# Mutation trials on an antibody Fv against a Knr4/Smi1-like protein

The target is a Knr4/Smi1-like domain-containing protein from Flavobacteriales.

Target sequence: MNNFILTEQVVTTLDVSNLEFEIGITLPEKYKEHILRFNGGCPDEKDCFKGKVIAHFYPIKYGKSPLEKTYDRIKDLLPNKFLNFAYDGGGNPFCFNLNDGINYGKIYYCPMDMGEVEPEFLANSFEEFMNGLTEDCDY

Starting Fv, with the heavy and light chains each numbered sequentially: VH: EVKLLESGGGLVQPGGSQKLSCAASGFYVDVIFMSWVRQAPGKGLEWIGEIKQDGDTINYTPSLKDKFIISRDNAKNTLYLQMSKVRSEDTALYYCARKGSSGSLYWGQGTTLTVSS VL: DIVMTQAAFSNPVTLGTSASISCRSSKSLQNRKSLRYFYWYLQKPGQSPQLLIYQASKRASGVPDRFSSSGSGTDFTLRISRVEAEDVGVYYCAQNAQGPYTFGGGTKLEIK

Modelled complex:
């Protein structure tokens, strides 16, 4: 649907399974489908959701700052089983809630530049999030 | 309360080295982008560079890349600016800044470095 | 590097009247994505710079509605209606649409 640019090397289903094993969390299926097509990179045209610019997705396995490394660094600053998958122009992450139950796969904005993280709900799923991206960040 | 406090300025001789510090409180320096900017006396603002949240991706203004080293100590929640072989034109007020979601800068109070013989 | 050009001084203004501050970029900032990374900062005497405008036209939190910004391409204007004494300072335009982050030379607002 939306094209991505500046992506890292393509990954395999084994690479995704290794990530899930390493972090101990099952990833949403639509997100896994996405990273198999586009490993990291930037949304090309539609990069805004509810006034927030998505600057980059974290790649897995490759790149200077793969998700494995960045998650390990910030996981204790996030709510339990929140996983960073993208970030804005200041480095603030967009996260999944990956706790089992009705909230699994919901997406939050987790700003870290103003002290204690107060997650802001964005979307019910990765598919809703990706389908809701716009070119314009105005309300 | 979010706060940035720069220190380590003062008087240095030409050819010397100096390391400036920026102590952050109310947030963690290793979860967002941090920048250094300087302002020579009576002059405008000059962006020096930024360090991304990963600590390994550091971008500099190209003309300044061989003069400055940006680093940080996550345990002390402190950003650093190292400079060597300082010259009189390095006399300036040095600000650290945190980068907001829009890419805008939010500034500390600055620390003054004076280079004179 | 993109060079941002400003006059060093505004035309002096009478309190309560309008002022305009111009900024010109050496490369066009035409598309919406480039405009996201155009800013205005105010440095009041003895203070650190503070954000006034982001995304070329949006006021930062706490900035009065008498401040507005317009422009695209190479030419940008900050307008201040009903200038007050507290508006005295140096106004900087800035961009990070194409790295490095660059500032204009600053325009000092003068009051008659």
């Amino acid at each position: 649907m939306n094209n991505f640019i500046l992506t890292e090397q393509v990954v395999t289903t084994l690479d995704v399974s290794n990530l899930e094993f390493e972090i101990g969390i099952t990833l949403p299926e639509k997100y896994k489908e996405h990273i198999l097509r586009f490993n990291g990179g930037c949304p090309d045209e539609k990069d805004c959701f509810k006034g927030k610019v998505i600057a980059h997705f974290y790649p897995i396995k490759y790149g200077k700052s793969p998700l494995e490394k960045t998650y390990d660094r910030i996981k204790d600053l996030l709510p339990n089983k929140f996983l960073n998958f993208a970030y804005d122009g200041g480095g603030n992450p967009f996260c999944f809630n990956l706790n089992d139950g009705i909230n699994y796969g919901k997406i939050y904005y987790c700003p870290m530049d103003m002290g204690e993280v107060e997650p802001e709900f964005l979307a019910n799923s990765f598919e809703e999030f990706m389908n809701g991206l716009t070119e314009d960040c105005d309300y | 309360e979010v706060k940035l406090l720069e220190s380590g300025g003062g008087l240095v001789q030409p050819g010397g080295s100096q390391k400036l510090s920026c102590a952050a409180s109310g947030f963690y320096v290793d979860v967002i982008f941090m920048s250094w900017v300087r302002q020579a006396p009576g002059k405008g603002l000059e962006w020096i560079g930024e360090i991304k949240q990963d600590g390994d991706t550091i971008n500099y203004t190209p003309s300044l890349k061989d003069k400055f080293i940006i680093s940080r100590d996550n345990a002390k929640n402190t950003l650093y600016l190292q400079m060597s072989k300082v010259r009189s034109e390095d006399t300036a007020l040095y600000y650290c800044a945190r980068k907001g979601s829009s890419g805008s800068l939010y500034w500390g109070q600055g620390t003054t470095l004076t280079v004179s013989s | 590097d993109i060079v941002m050009t400003q006059a060093a001084f505004s035309n002096p203004v009478t309190l309560g009247t309008s002022a305009s501050i111009s900024c010109r970029s050496s490369k066009s900032l035409q598309n919406r994505k480039s405009l996201r990374y155009f800013y205005w900062y105010l440095q009041k005497p003895g203070q650190s710079p503070q954000l006034l405008i982001y995304q070329a036209s949006k006021r930062a939190s706490g900035v009065p509605d008498r401040f507005s910004s317009s422009g695209s391409g190479t030419d940008f204007t900050l307008r201040i209606s009903r200038v007050e004494a507290e508006d005295v300072g140096v106004y900087y335009c800035a961009q990070n649409a194409q790295g490095p982050y660059t500032f204009g030379g600053g325009t000092k607002l003068e009051i008659k």

Nothing here is measured in a laboratory: the structures and the effect of each change are computed predictions.

## 1. Heavy Arg98 to Tyr

Mutating heavy Arg98 to Tyr in CDR-H3 gives a design that ranks lower than the start. The arginine forms a salt bridge with target Asp113, whereas the neutral tyrosine only rests against it, and heavy Lys99 loses its contact with target Gly90. The missing charge pair is a plausible cause. The starting design remains the running best.

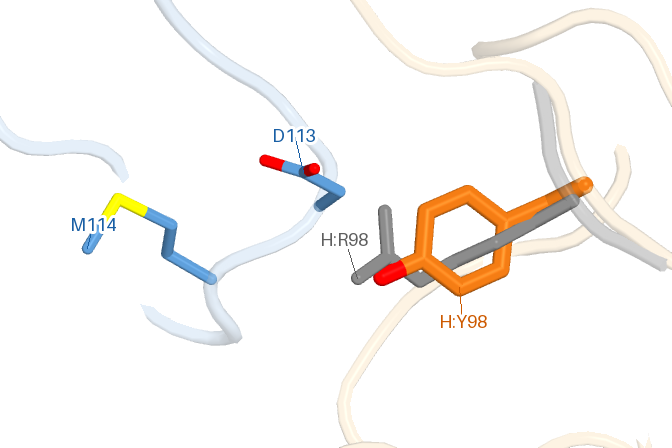
Heavy Arg98 to Tyr, with the old side chain in gray, the new one in orange, and target Asp113 and Met114 in blue. Only one of the repeated predictions is pictured each time, with dashes for its possible hydrogen bonds; the description keeps to bonds found in a majority of the models.

## 2. Heavy Ile32 to Pro and Gly100 to Thr

Heavy Ile32 to Pro in CDR-H1 and heavy Gly100 to Thr in CDR-H3 together come out behind in the prediction. The isoleucine lies against target Met112 and Asp113, while proline only grazes target Gly90. The threonine gains a backbone hydrogen bond with that glycine, but this may not repay the lost packing. Neither mutation is tested alone, and neither is kept.

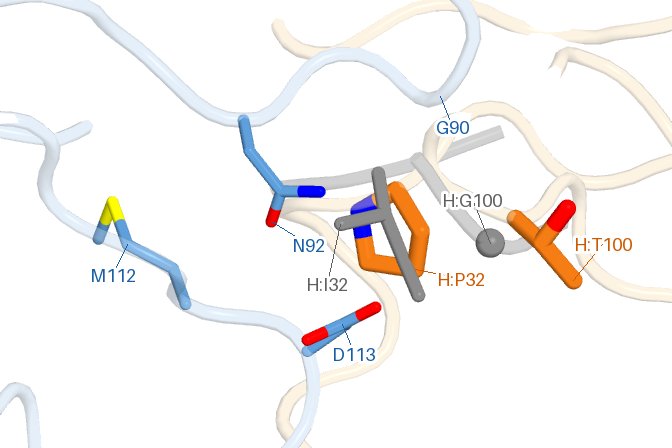
Heavy Ile32 to Pro and Gly100 to Thr, with target Gly90, Asn92, Met112 and Asp113.

## 3. Heavy Phe27 to Ile and Arg98 to Tyr, light Arg36 to Tyr

Combining heavy Phe27 to Ile, heavy Arg98 to Tyr and light Arg36 to Tyr scores far below the running best. The complex cannot be modelled reliably, so only the old contacts are known. Light Arg36, in CDR-L1, pairs with target Asp47, heavy Arg98 pairs with target Asp113, and heavy Phe27 lightly meets target Met112 through Gly115. Removing positive charges from both acidic sites probably contributes, though the effects cannot be separated. The set is dropped.

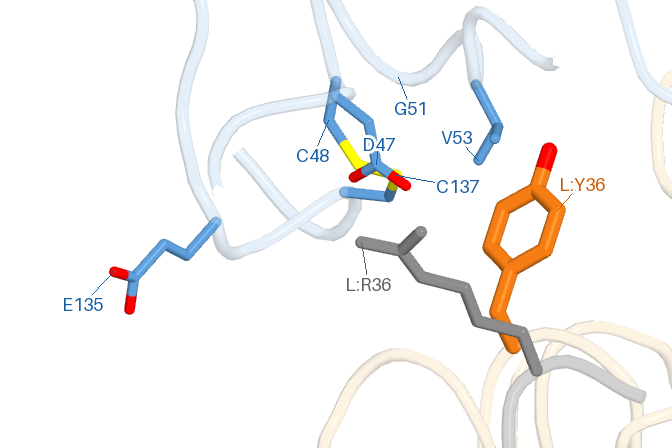
Light Arg36 to Tyr, with target residues including Asp47, Val53 and Glu135.

## 4. Heavy Ile32 to Asp, light Lys58 to Glu

With heavy Ile32 to Asp and light Lys58 to Glu, the design ranks far lower. Its placement on the target is too uncertain to read contacts from. In the running best, the isoleucine contacts target Met112 and Asp113, and the CDR-L2 lysine forms a salt bridge with target Asp138. Each mutation would put a negative charge near a target aspartate, making repulsion a reasonable inference. Both are discarded.

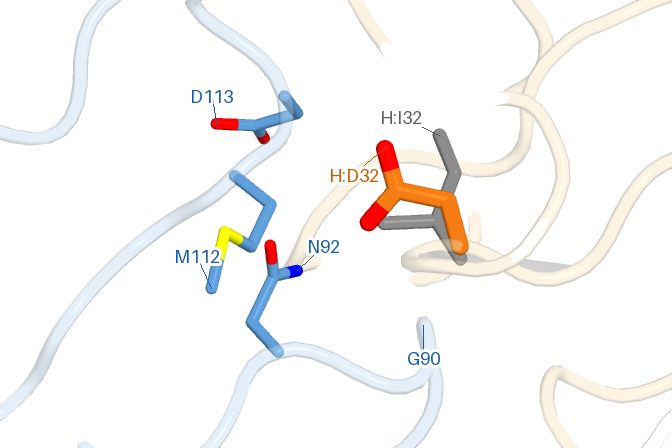
Heavy Ile32 to Asp, with target Gly90, Asn92, Met112 and Asp113.

## 5. Heavy Asp30 to Leu

Heavy Asp30 to Leu, in CDR-H1, comes out ahead in the prediction. The aspartate's salt bridge with target Arg73 gives way to leucine packing against Arg73, Ile74 and Leu77 on a target helix. Heavy Asp54 also gains a backbone hydrogen bond to target Arg73. This partly nonpolar helix face seems to suit a hydrophobic side chain better than a charge, which is costly to draw out of water. The variant becomes the running best.

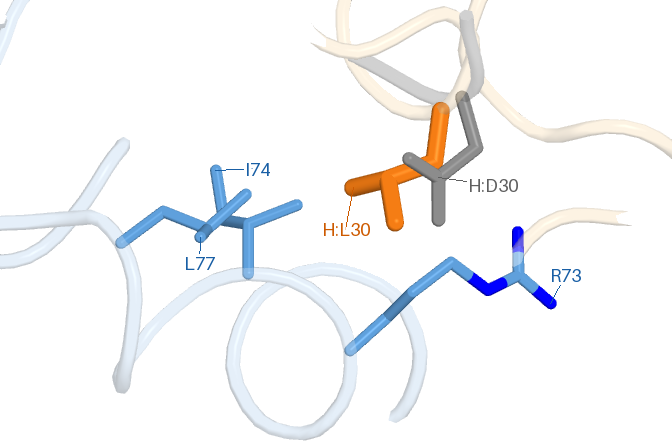
Heavy Asp30 to Leu, with target Arg73, Ile74 and Leu77.

## 6. Light Arg32 to Lys and Arg36 to Lys

The CDR-L1 pair of light Arg32 to Lys and light Arg36 to Lys scores above the running best. At light position 32, simple contact with target Glu135 becomes salt bridges with both Glu135 and Asp136. Light Lys36 preserves the salt bridge to target Asp47 and the hydrogen bond to the target Glu135 backbone, while its packing shifts from target Val53 to Asp47, Cys48 and Cys137. Lysine's smaller charged tip may fit this acidic patch more easily, although neither mutation can be credited alone. Both are carried forward.

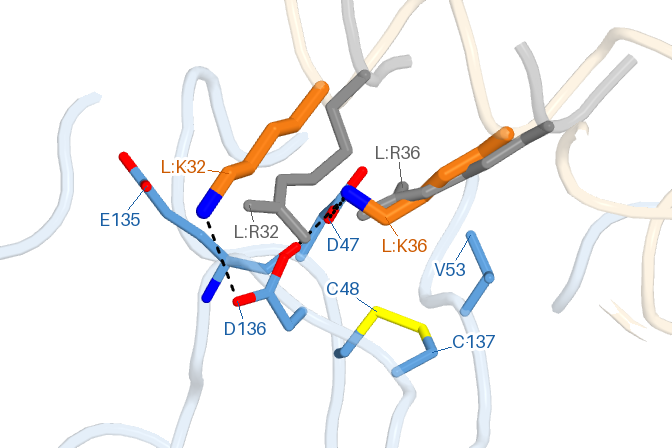
Light Arg32 to Lys and Arg36 to Lys, with target residues including Asp47, Glu135, Asp136 and Cys137.

## 7. Heavy Gly26 to Ser

Changing heavy Gly26 to Ser leaves the ranking about level. This CDR-H1 glycine only brushes target Met114 and Gly115, and serine likewise just reaches Gly115. The added hydroxyl appears to find no partner, and the running best keeps glycine.

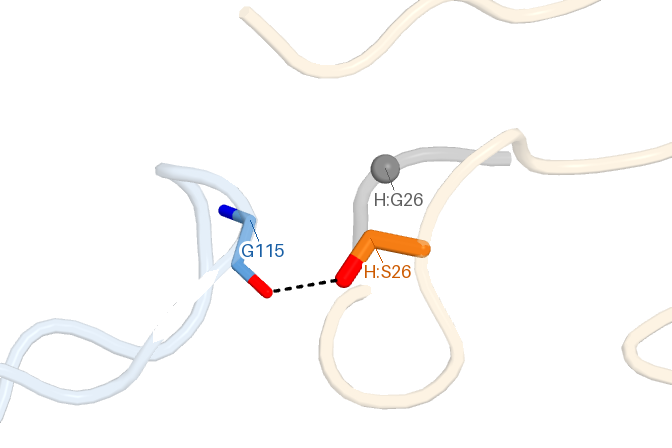
Heavy Gly26 to Ser, with target Gly115.

## 8. Heavy Tyr28 to Asp and Phe33 to Trp

Heavy Tyr28 to Asp and heavy Phe33 to Trp, both in CDR-H1, come out far behind. The aspartate still contacts target Leu77. The tryptophan retains packing with target Tyr87 and Gly90 and the backbone hydrogen bond to Gly90, but loses target Gly91. These modest differences do not explain so large a drop. A charge beside a leucine could be costly, as could a bulkier ring against the glycine-rich stretch. Neither mutation is retained.

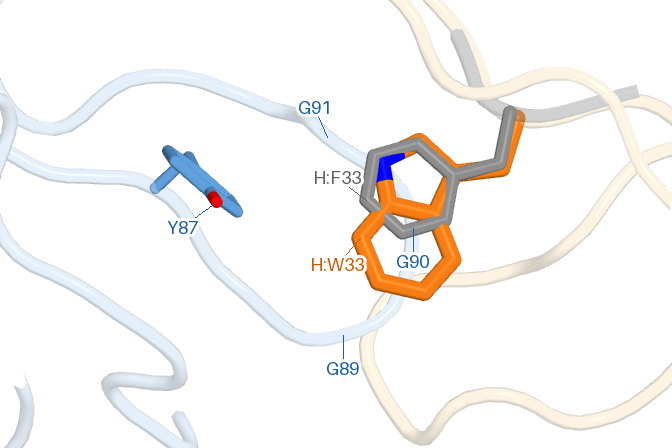
Heavy Phe33 to Trp, with target Tyr87, Gly89, Gly90 and Gly91.

## 9. Heavy Gln53 to Pro and Ser101 to Arg, light Pro100 to Leu

A design carrying heavy Gln53 to Pro, heavy Ser101 to Arg and light Pro100 to Leu ranks higher. In CDR-H3, the arginine keeps serine's backbone hydrogen bond with target Gly89, extends along target Tyr109 and Pro111, and forms a salt bridge with target Asp113. The CDR-H2 proline gives up a hydrogen bond to target Tyr58, and light position 100 has no consistent contact before or after. Heavy Tyr28 meanwhile gains hydrogen bonds to the backbone of target Met112 and Gly115.

The arginine's reach and charge offer the most direct explanation, but its effect is not isolated. All three mutations enter the running best.

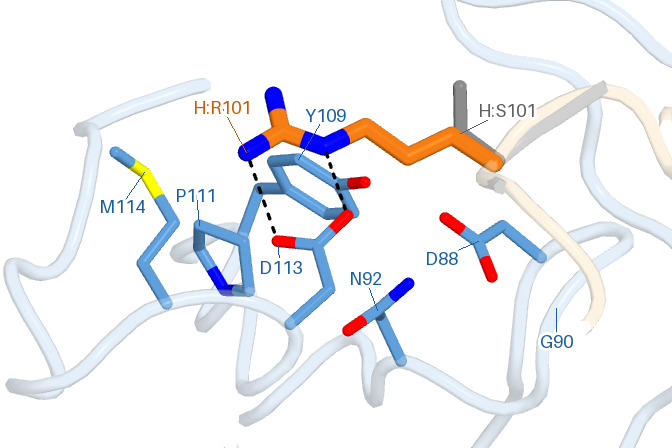
Heavy Ser101 to Arg, with target residues including Tyr109, Pro111 and Asp113.

## 10. Heavy Tyr28 to Phe, Val31 to Ile and Gly100 to Leu

Together, heavy Tyr28 to Phe, Val31 to Ile and Gly100 to Leu score far below the running best. The tyrosine contacts target Leu77, Met112 and Gly115 through Val117, hydrogen bonding to the backbone of Met112 and Gly115. Phenylalanine retains only the Leu77 contact, while the other two positions keep their partners. This suggests that the tyrosine hydroxyl helps hold the target loop, though added bulk at heavy positions 31 and 100 may also matter. The running best is unchanged.

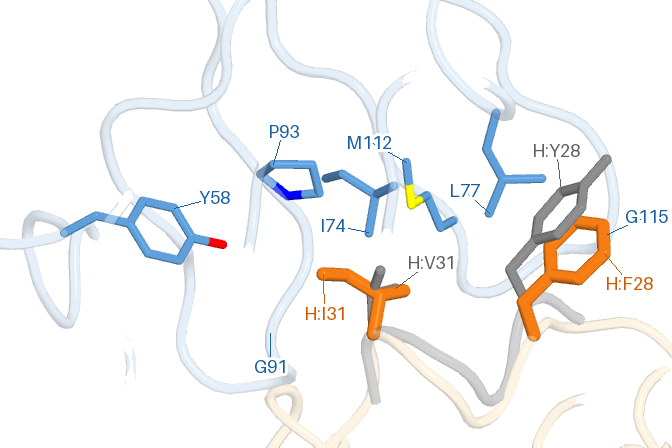
Heavy Tyr28 to Phe and Val31 to Ile, with target residues including Ile74, Leu77, Met112 and Gly115.

## 11. Heavy Arg98 to Tyr, light Tyr37 to Arg

Pairing heavy Arg98 to Tyr with light Tyr37 to Arg ranks lower. By now heavy Arg98 only skims target Asp113, so there is no salt bridge to lose, and tyrosine makes no lasting contact. Light position 37, in CDR-L1, stays at the fringe of target Val53 and Ala55. The contacts do not account for the result, and both mutations are dropped.

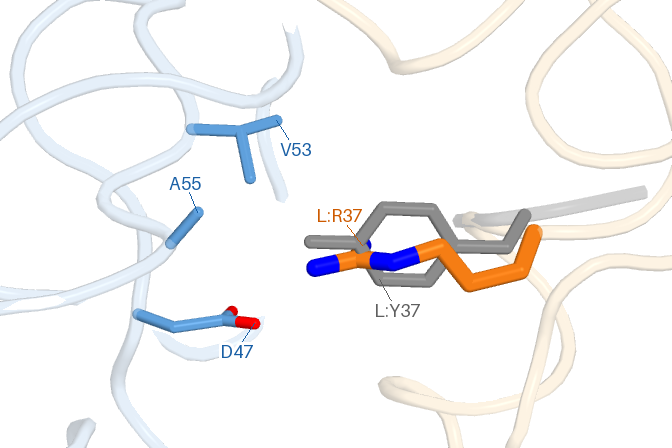
Light Tyr37 to Arg, with target Asp47, Val53 and Ala55.

## 12. Heavy Val31 to Ala and Lys52 to Asn

With heavy Val31 to Ala and heavy Lys52 to Asn, the design comes out ahead. Alanine loses valine's contact with target Ile74 but keeps Met112. In CDR-H2, a lysine with no regular partner becomes an asparagine that hydrogen bonds to target Ser65. Nearby, heavy Leu30 gains a backbone hydrogen bond to target Arg73, and heavy Ile32 settles against target Met112 and Asp113. The smaller alanine may let CDR-H1 seat more closely, and asparagine suits a serine partner, but their shares are unknown. Both are kept.

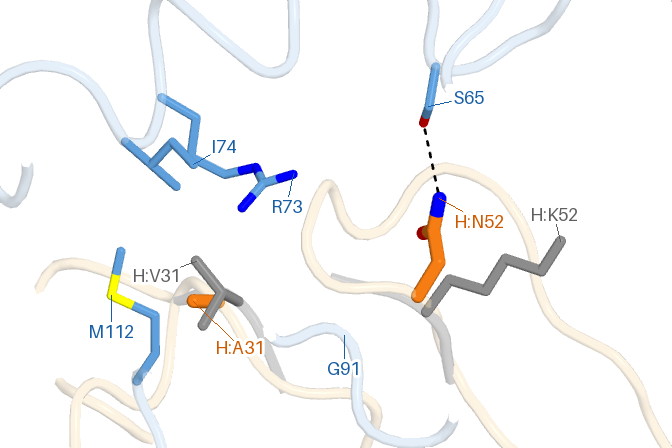
Heavy Val31 to Ala and Lys52 to Asn, with target residues including Ser65, Arg73, Ile74 and Met112.

## 13. Heavy Leu30 to Ile

Heavy Leu30 to Ile scores about the same as the running best. Isoleucine keeps the backbone hydrogen bond to target Arg73 and the packing with Arg73 and Leu77, while losing target Ile74. Hydrophobic character seems to matter more here than exact branching. Leucine stays.

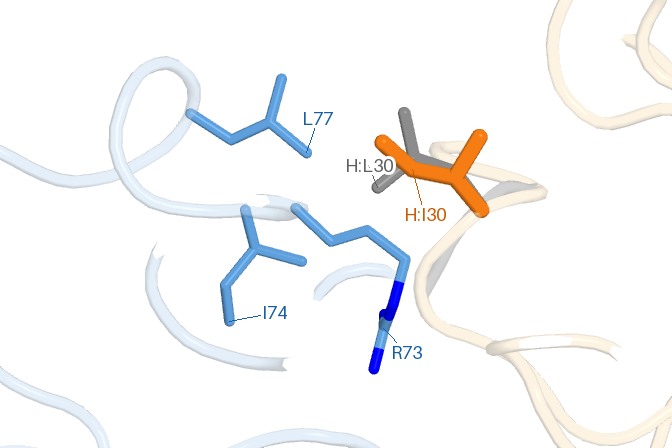
Heavy Leu30 to Ile, with target Arg73, Ile74 and Leu77.

## 14. Heavy Gly103 to Ile

Mutating heavy Gly103 to Ile in CDR-H3 puts the design behind in the prediction. Where glycine hardly meets target Gly89, isoleucine presses against both Gly89 and Val53. However, the backbone hydrogen bonds from heavy Gly100 to target Gly90 and from heavy Arg101 to target Gly89 disappear. The extra bulk probably displaces the loop, at a cost that the new packing and a restored salt bridge between heavy Arg98 and target Asp113 do not offset. Glycine is retained.

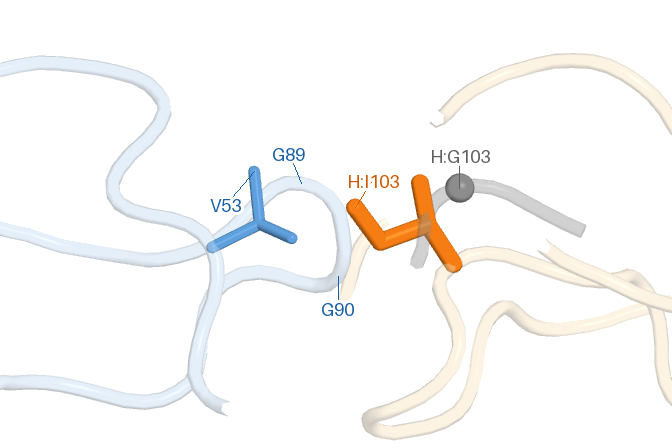
Heavy Gly103 to Ile, with target Val53, Gly89 and Gly90.

## Final design and target preferences

The best design overall comes from trial 12 and ranks far higher than the start, with a confidently predicted interface. It carries heavy Asp30 to Leu, Val31 to Ala, Lys52 to Asn, Gln53 to Pro and Ser101 to Arg, plus light Arg32 to Lys, Arg36 to Lys and Pro100 to Leu.

Final sequences: VH: EVKLLESGGGLVQPGGSQKLSCAASGFYVLAIFMSWVRQAPGKGLEWIGEINPDGDTINYTPSLKDKFIISRDNAKNTLYLQMSKVRSEDTALYYCARKGRSGSLYWGQGTTLTVSS VL: DIVMTQAAFSNPVTLGTSASISCRSSKSLQNKKSLKYFYWYLQKPGQSPQLLIYQASKRASGVPDRFSSSGSGTDFTLRISRVEAEDVGVYYCAQNAQGLYTFGGGTKLEIK

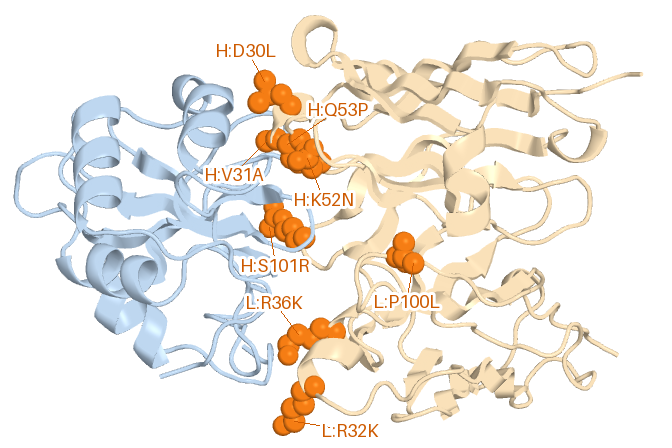
The final complex, with the target in pale blue, the binder in pale orange and the side chains that differ from the start as orange spheres.

In CDR-H1, the predictions favor nonpolar packing: leucine or isoleucine at heavy position 30 against the target helix, heavy Ala31 and Ile32 against target Met112, and heavy Phe33 beside target Tyr87. Heavy Tyr28 adds both a ring and hydrogen bonding along the target loop from Met112 to Val117. In CDR-H2, short polar side chains at heavy Asn52, Asp54 and Asp56 meet target Ser65, Lys69 and Arg73. CDR-H3 appears to need close backbone pairing with target Gly89 and Gly90.

At the acidic sites, the predictions favor positive charge, with heavy Arg101 facing target Asp113 and light Lys32, Lys33, Lys36 and Lys58 around target Asp47, Asp136 and Asp138.

Single mutations argue against aspartate at heavy position 30, tyrosine at heavy 98 and a bulky isoleucine at heavy 103. Less certainly, because the evidence comes from combined mutations, the predictions also disfavor replacing heavy Tyr28 or Ile32, enlarging heavy Phe33 or Gly100, and removing or reversing the light chain's positive charges at the interface.